A glutamate on a strand of a bacterial 8-oxo-dGTP diphosphatase lies amid the site considered here, close to valines, a glycine and a tryptophan. The binder is an antibody Fv, with heavy and light chains each numbered sequentially. All structures and binding outcomes are computed, and none comes from an experiment.

Target sequence: MKQVTAALIVKNNKILIAKRRASDKLANKWEFPGGKIEEGETSEQCLIREIKEEFQIEIVVEGYFGSSKYSYEHGAIELLGYWAKYNGEDILKPTVHDDYRWVSISELVNYDFSPADIPFVEKLKSMKL

Starting binder: VH: EVQLLESGGRLVQPGGSLTLSCAASGFTLSDYIMSWLRQAPGKGLEWVSGIGTIIDLAYYAASVKGRFTISRDNSKNTLYLQMNSLTADDTAVYYCAKVPPSPGAKYQLDYWGQGTLVTVSS VL: DIQMTQSPSTLSASVGDRVNITCRASQSIDNYLAWYQQKPGKAPKFLMYKASTLNTGVPSRFSGSGSGTEFTLTISSLQPDDFATYYCQHSLILPLTFGQGTKVEIK

Predicted structure:
């Protein structure tokens, strides 16, 4: 089972979500950004590296959020979610996503999330930022 | 002007309990990651505990986990450290410290209080 | 956990000397390293972060270098106000750890 990280990046009580490229397998689905853990790094180091690559920002990883397991046709993944804080500008420079939004928890229902991310959305609904 | 003021340090017997306070002014304490650190007499600095900003997720050094509890009261703009099952190894000056707010900030500690002395001795 | 090791533990120097303090991390911390100055009876003072970025108000005779696992704090021309104990700290992930300190004292 492949382990992938995801960051629940918080700024001003809003969470960053990002839209997958139209050319990706999960085209036009929304996700919490992150990436595959590389050999020799922790989940936290992975997220710091991936978010810097994908949005050119620096985050502080604050702690474990939870996990989600999902079986796609060609393999299963375990999505490992972490809380992260960002204190910079709202305007980002995405390198791999087609779009991004800073959204409140209540707004998450308006977005079509990739299947592995849906359990995180549901867990977030019971929380206050 | 950012200010942090620790209080509550005193002499306690082994096995005893104590709560330290850190009053913050010049900033909203709940907006920043906060830490407790300590320094035994004549020794170096040791990180003790931290509290996050998102859901107040608490973190502890292995030496204090299960015995110490970090918390904050946002209405009083005050950070706390509840210390239980104290031993002589807990004797130190305790500092509270703040993580800076800027982009690219990590766990560096830009402002420190003056410290409060805890002595654990029979 | 990431261990931080400083050398030397004590350094004797005269006013005007160039002083170097070395800090080593047990694993890569990129450039997420902070330096602190502490005088007896006082709280630590934040000197620099990201290995080489000076905090506001820190004199330019202080400089930092390094990345990965090896870092150096340099005082180009030691002043009387600089006799103190210096600590490095990795700032990458929790738990935070400090070097054991380097005491800079009068020769």
């Amino acid at each position: 089972m492949k382990q992938v990280t995801a960051a629940l990046i918080v700024k001003n009580n809003k969470i960053l979500i990002a839209k997958r490229r139209a050319s990706d397998k999960l085209a036009n689905k929304w996700e919490f950004p992150g990436g595959k853990i590389e050999e020799g790094e922790t989940s936290e180091q992975c997220l710091i590296r991936e978010i810097k690559e994908e949005f050119q920002i620096e985050i502080v990883v604050e702690g474990y959020f939870g996990s989600s397991k999902y079986s796609y046709e060609h393999g299963a993944i375990e999505l490992l979610g972490y809380w992260a804080k960002y204190n910079g500008e709202d305007i980002l420079k995405p390198t791999v996503h087609d779009d991004y939004r800073w959204v409140s928890i209540s707004e998450l229902v308006n977005y079509d999330f990739s299947p592995a991310d849906i359990p995180f959305v549901e867990k977030l609904k019971s929380m206050k930022l | 002007e950012v200010q942090l003021l620790e209080s509550g340090g005193r002499l306690v017997q082994p096995g005893g309990s104590l709560t330290l306070s850190c009053a913050a002014s010049g900033f909203t304490l709940s907006d920043y990651i906060m830490s407790w650190l300590r320094q035994a007499p004549g020794k170096g600095l040791e990180w003790v505990s931290g509290i996050g900003t998102i859901i107040d997720l608490a973190y502890y050094a292995a030496s204090v986990k299960g015995r110490f509890t970090i918390s904050r009261d946002n209405s009083k703009n005050t950070l706390y450290l509840q210390m239980n099952s104290l031993t002589a190894d807990d004797t130190a000056v305790y500092y509270c410290a703040k993580v800076p707010p800027s982009p690219g900030a990590k766990y560096q500690l830009d402002y420190w209080g003056q410290g409060t002395l805890v002595t654990v001795s029979s | 956990d990431i261990q931080m090791t400083q050398s030397p533990s004590t350094l004797s120097a005269s006013v005007g000397d160039r002083v170097n303090i070395t800090c080593r991390a047990s694993q890569s911390i990129d450039n997420y390293l902070a330096w602190y100055q502490q005088k007896p009876g006082k709280a630590p003072k934040f000197l620099m972060y990201k290995a080489s970025t000076l905090n506001t108000g820190v004199p330019s005779r202080f400089s930092g270098s390094g990345s990965g696992t090896e870092f150096t704090l340099t005082i180009s021309s030691l002043q009387p106000d600089d006799f103190a104990t210096y600590y490095c700290q990795h700032s990458l992930i929790l738990p935070l750890t400090f070097g054991q300190g380097t005491k800079v004292e009068i020769k």

The glutamate is the target's Glu62. Binder residues are marked heavy or light, and unmarked residues are the target's. Each design makes a swap in the template, the best binder so far, and is compared with it.

## Design 1: light L94Q

Problem. Light Leu94, in CDR-L3, has no steady contact with the target. Does L94Q leave the target bound more firmly in the model?

Solution. Yes, more firmly, and this becomes the template. Light Gln94 just grazes Glu62. A polar amide may suit that acidic neighbor better than leucine does, though so faint a contact explains little.

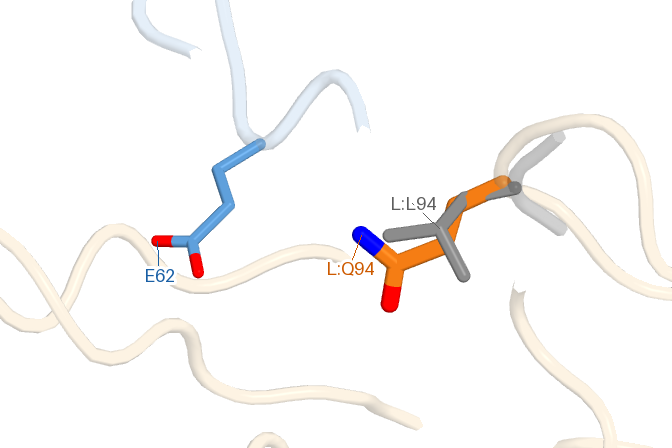
Light L94Q beside Glu62, with the old side chain gray, the new one orange and target residues blue. Each close-up shows one of several predicted models, with close polar atoms joined by dashes; the text follows the consensus of the predictions, so the two can differ.

## Design 2: heavy L57K

Problem. Heavy Leu57, in CDR-H2, rests against Gly63. Does L57K bring about stronger predicted binding?

Solution. No, predicted binding weakens sharply, and leucine stays. The complex cannot be placed with confidence, so the new contacts are unknown. A charged side chain may be a poor cover for the strand surface that glycine leaves exposed.

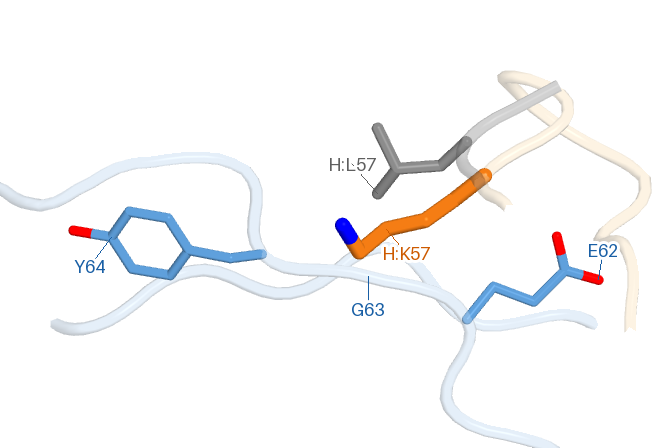
Heavy L57K with Glu62, Gly63 and Tyr64.

## Design 3: heavy I54M

Problem. Heavy Ile54, in CDR-H2, nestles among Val10, Glu62, Trp83, Ala84 and Lys85, and its backbone hydrogen-bonds to Glu62. Does I54M make the modelled antibody bind better?

Solution. No, it is predicted to bind far worse, and the swap is dropped. No reliable pose emerges. Both residues are hydrophobic, so shape probably matters: compact, branched isoleucine may fit where long, flexible methionine does not.

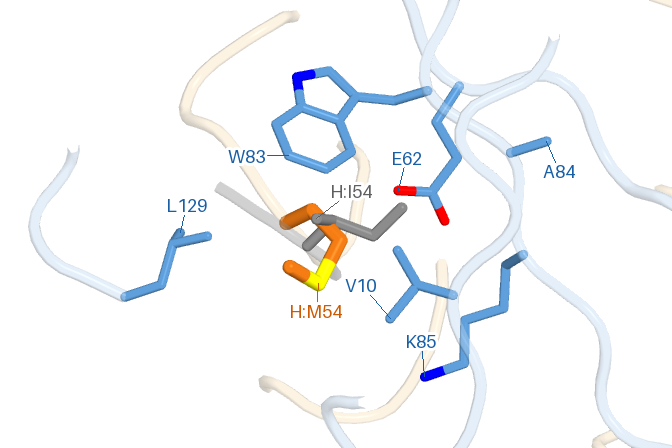
Heavy I54M among Val10, Glu62, Trp83, Ala84, Lys85 and Leu129.

## Design 4: light S91I

Problem. Light Ser91, in CDR-L3, makes no lasting target contact. Classify the effect of S91I on predicted binding as increased, decreased or unchanged.

Solution. Increased, and the swap joins the template. Light Ile91 also stays off the target, but light Tyr32 regains a hydrogen bond to Glu58 seen in the starting binder. The larger side chain may act indirectly, by bracing the neighboring loops.

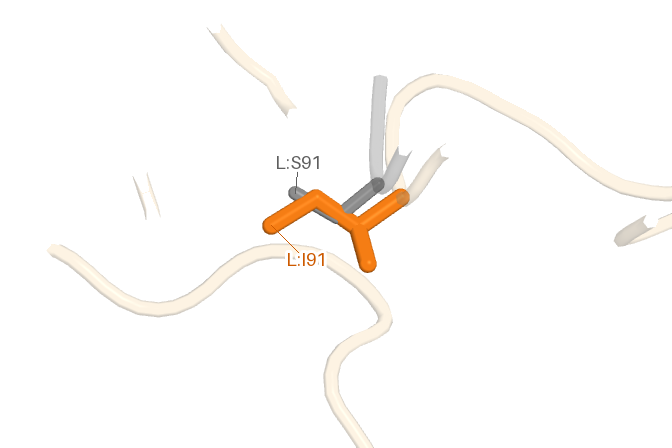
Light S91I, with no target residue near enough to draw.

## Design 5: light K50T

Problem. Light Lys50, in CDR-L2, forms a salt bridge with Glu58. Is the target expected to be held more firmly after K50T?

Solution. No, about as firmly, so the template keeps lysine. Light Thr50 has no steady target contact. The salt bridge apparently adds little, perhaps because water competes for both charges.

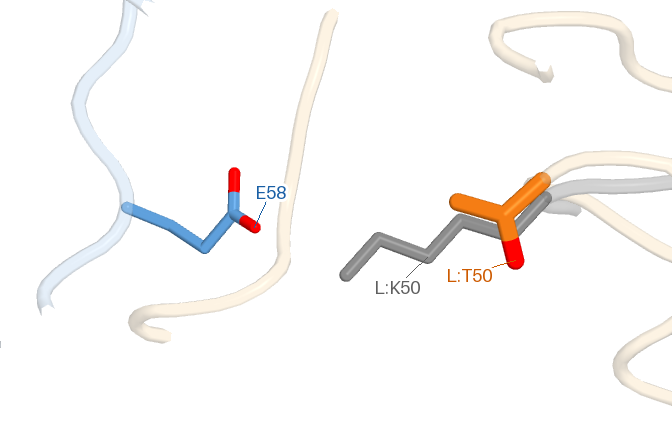
Light K50T near Glu58.

## Design 6: heavy G52K

Problem. Heavy Gly52, in CDR-H2, brushes Glu62. Does stronger computed binding result from G52K?

Solution. No, computed binding weakens greatly, and glycine stays. The model finds no trustworthy arrangement of the complex. Although lysine could in principle pair with glutamate, its long side chain probably lacks room here.

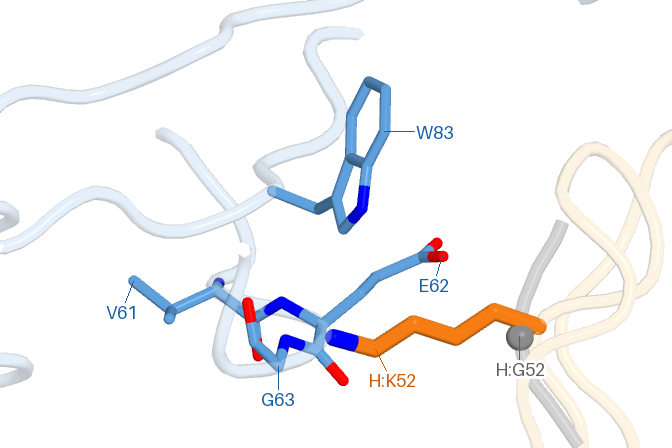
Heavy G52K laid onto the template's pose, with Val61, Glu62, Gly63 and Trp83.

## Design 7: heavy P101S

Problem. Heavy Pro101, in CDR-H3, hydrogen-bonds to Asn87 through its backbone. Does P101S improve predicted binding?

Solution. Yes, predicted binding goes up a great deal, giving a new template. Heavy Ser101 only skims Lys85 and Asn87, but its surroundings shift. The backbone of heavy Ser102 now bonds to Asn87, and that of heavy Asp31 to Lys85. Heavy Thr53 trades its hydrogen bond to Lys85 for packing against it. Removing the proline ring probably frees the loop to settle better.

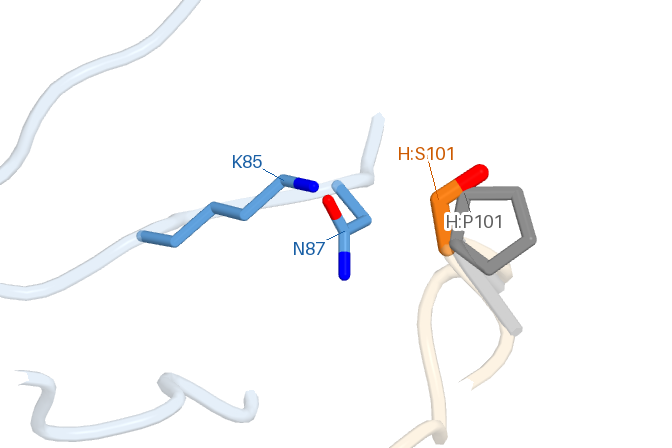
Heavy P101S with Lys85 and Asn87.

## Design 8: heavy S101G

Problem. Heavy Ser101 lightly touches Lys85 and Asn87. Is modelled binding increased, decreased or unchanged by S101G?

Solution. Essentially unchanged, and serine stays. Heavy Gly101 grazes only Asn87. Since the side chain is dispensable, the earlier gain probably comes from losing proline rather than adding a hydroxyl.

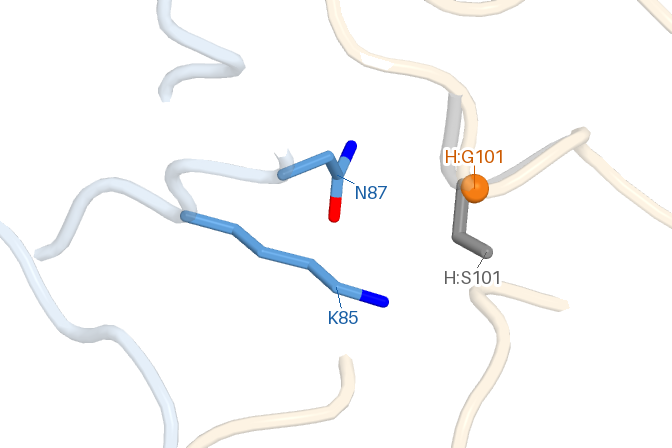
Heavy S101G with Lys85 and Asn87.

## Design 9: heavy I55D

Problem. Heavy Ile55, in CDR-H2, lies against Trp83. Does I55D give a firmer predicted hold on the target?

Solution. No, the predicted hold is less firm, and isoleucine stays. Heavy Asp55 makes only glancing contact with Trp83 and Met127. A short, charged side chain likely gives up useful hydrophobic packing on the indole ring.

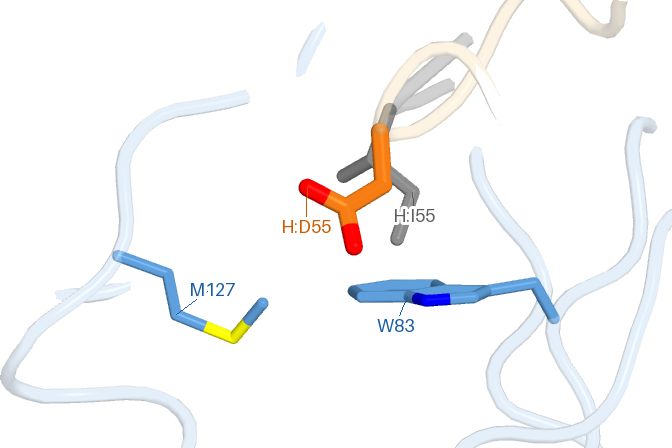
Heavy I55D with Trp83 and Met127.

## Design 10: heavy G52T

Problem. Heavy Gly52 is in faint contact with Glu62. Does G52T bring about stronger binding in the model?

Solution. No, modelled binding roughly matches the template, which is kept. Heavy Thr52 presses against Glu62, while heavy Thr53 loses its packing on Lys85, and these changes may cancel. The position seems to have room for a small side chain, though not for lysine.

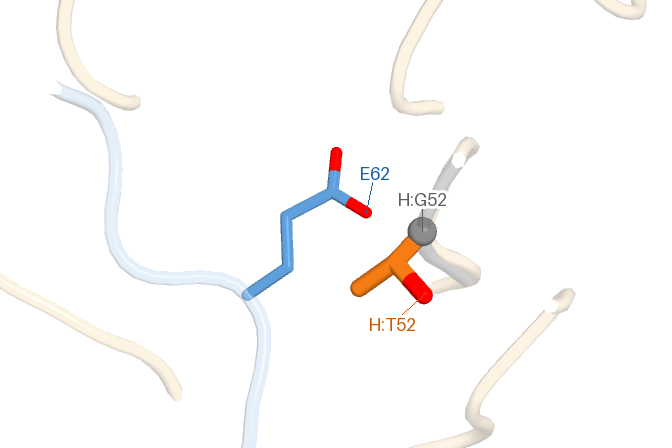
Heavy G52T beside Glu62.

## Design 11: heavy L57I

Problem. Heavy Leu57 covers Gly63. Is the antibody predicted to bind better with L57I?

Solution. No, predicted binding stays about the same, and leucine remains. Heavy Ile57 reaches Trp83 as well as Gly63, and light Lys50 gains packing against Glu58, without net benefit. Taken with the lysine result, this suggests that either branched hydrophobic residue serves.

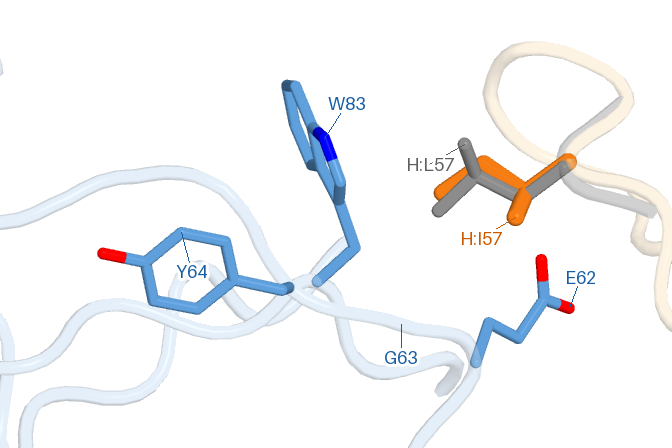
Heavy L57I with Glu62, Gly63, Tyr64 and Trp83.

## Design 12: heavy S101N

Problem. Heavy Ser101 sits at the fringe of Lys85 and Asn87. Classify the computed effect of S101N on binding.

Solution. About unchanged, so serine is retained. Heavy Asn101 skims the same residues. Serine, glycine and asparagine fare alike, supporting the inference that proline constrains this position unfavorably.

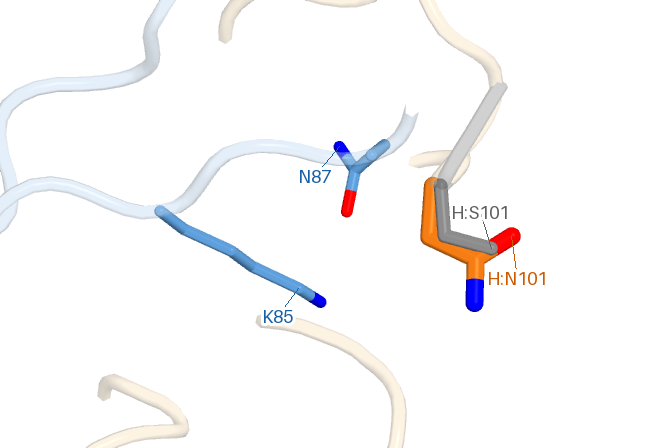
Heavy S101N with Lys85 and Asn87.

## Design 13: heavy P100D

Problem. Heavy Pro100, in CDR-H3, just reaches Asn87. Does P100D leave the target more firmly bound in the prediction?

Solution. No, less firmly, and proline stays. Heavy Asp100 has no steady target contact. Heavy Ser102 also loses its backbone bond to Asn87, and heavy Pro103 its packing on Gly88. This proline may hold the loop in a useful shape, although the added charge could also be responsible.

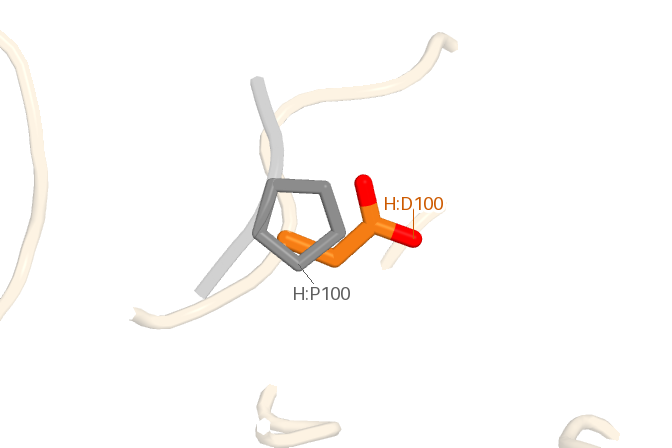
Heavy P100D, with no target residue near enough to draw.

## Design 14: light S28I

Problem. Light Ser28, in CDR-L1, hydrogen-bonds through its backbone to Gln45 on a target helix. Does S28I strengthen predicted binding?

Solution. No, predicted binding is on a par with the template, which stands. Light Ile28 keeps the same bond. Because the main chain makes this contact, the side chain probably matters little.

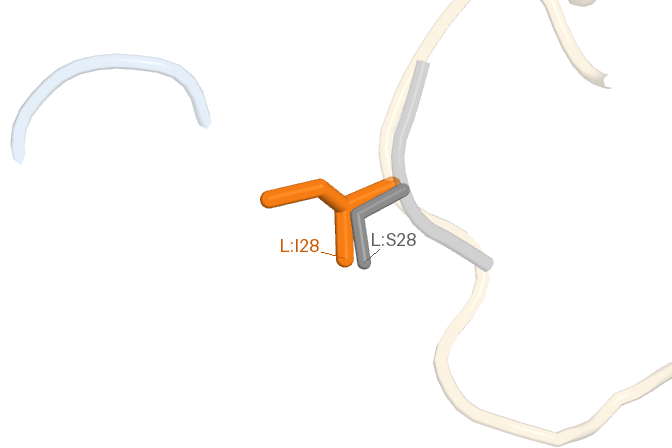
Light S28I, with no target residue drawn.

## Design 15: heavy Y32F

Problem. Heavy Tyr32, in CDR-H1, grazes Lys85. Does Y32F make for better computed binding?

Solution. No, computed binding stays about level, and tyrosine is kept. Heavy Phe32 touches Lys85 just as lightly, so the hydroxyl appears to contribute little.

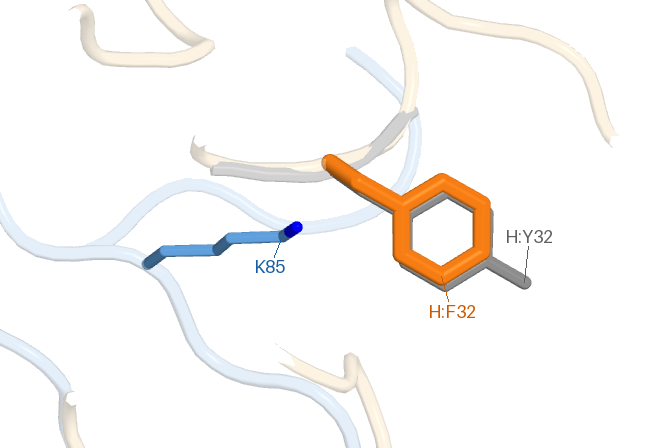
Heavy Y32F near Lys85.

## Design 16: heavy T53L

Problem. Heavy Thr53, in CDR-H2, hydrogen-bonds to Glu62 through both backbone and side chain, and leans on Lys85. Classify the effect of T53L on predicted binding.

Solution. Greatly decreased, and threonine stays. Heavy Leu53 keeps the backbone bond and the packing, but has no hydroxyl to offer Glu62. The backbone bonds from heavy Asp31 to Lys85 and heavy Ser102 to Asn87 also vanish. The missing hydroxyl and added bulk may together unsettle the neighboring loops.

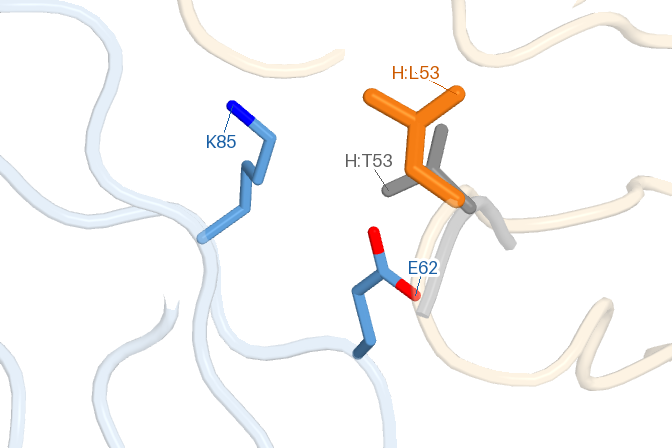
Heavy T53L with Glu62 and Lys85.

## What the target wants

The best binder is Design 7, which carries light L94Q + light S91I + heavy P101S. It has a confidently modelled interface and is predicted to bind far better than the start.

Final binder: VH: EVQLLESGGRLVQPGGSLTLSCAASGFTLSDYIMSWLRQAPGKGLEWVSGIGTIIDLAYYAASVKGRFTISRDNSKNTLYLQMNSLTADDTAVYYCAKVPSSPGAKYQLDYWGQGTLVTVSS VL: DIQMTQSPSTLSASVGDRVNITCRASQSIDNYLAWYQQKPGKAPKFLMYKASTLNTGVPSRFSGSGSGTEFTLTISSLQPDDFATYYCQHILIQPLTFGQGTKVEIK

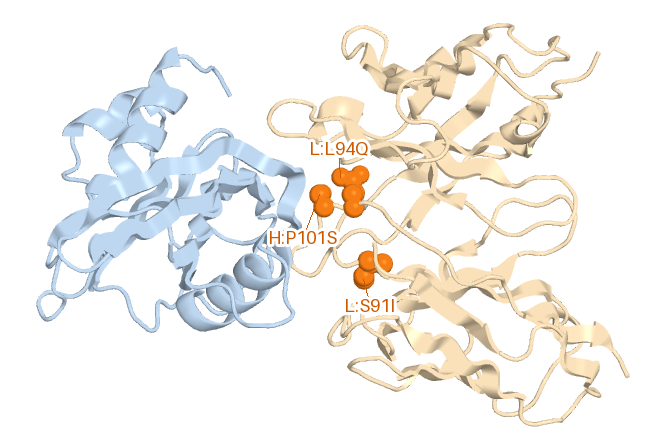
The final complex, with the target pale blue, the binder pale orange and side chains that differ from the start as orange spheres.

The predictions favor a close fit of CDR-H2 around Glu62 and Trp83. That means a small hydroxyl side chain at heavy Thr53, branched hydrophobic residues at heavy 54, 55 and 57, and glycine or threonine at heavy 52. They disfavor the charged swaps tried at heavy 52, 55 and 57, along with leucine at 53 and methionine at 54.

In CDR-H3, they favor proline over aspartate at heavy 100, but serine, glycine or asparagine over proline at heavy 101, apparently to present the loop to Asn87 and Gly88. Heavy Tyr59, Lys106 and Tyr107 hydrogen-bond to the target's backbone, and light Tyr32 to Lys52 and Glu58, though these positions are untested.

On the light chain, the predictions favor hydrophobic isoleucine at 91 and polar glutamine at 94, despite little or no direct contact. The light Lys50 salt bridge, the light Ser28 side chain and the heavy Tyr32 hydroxyl each appear optional.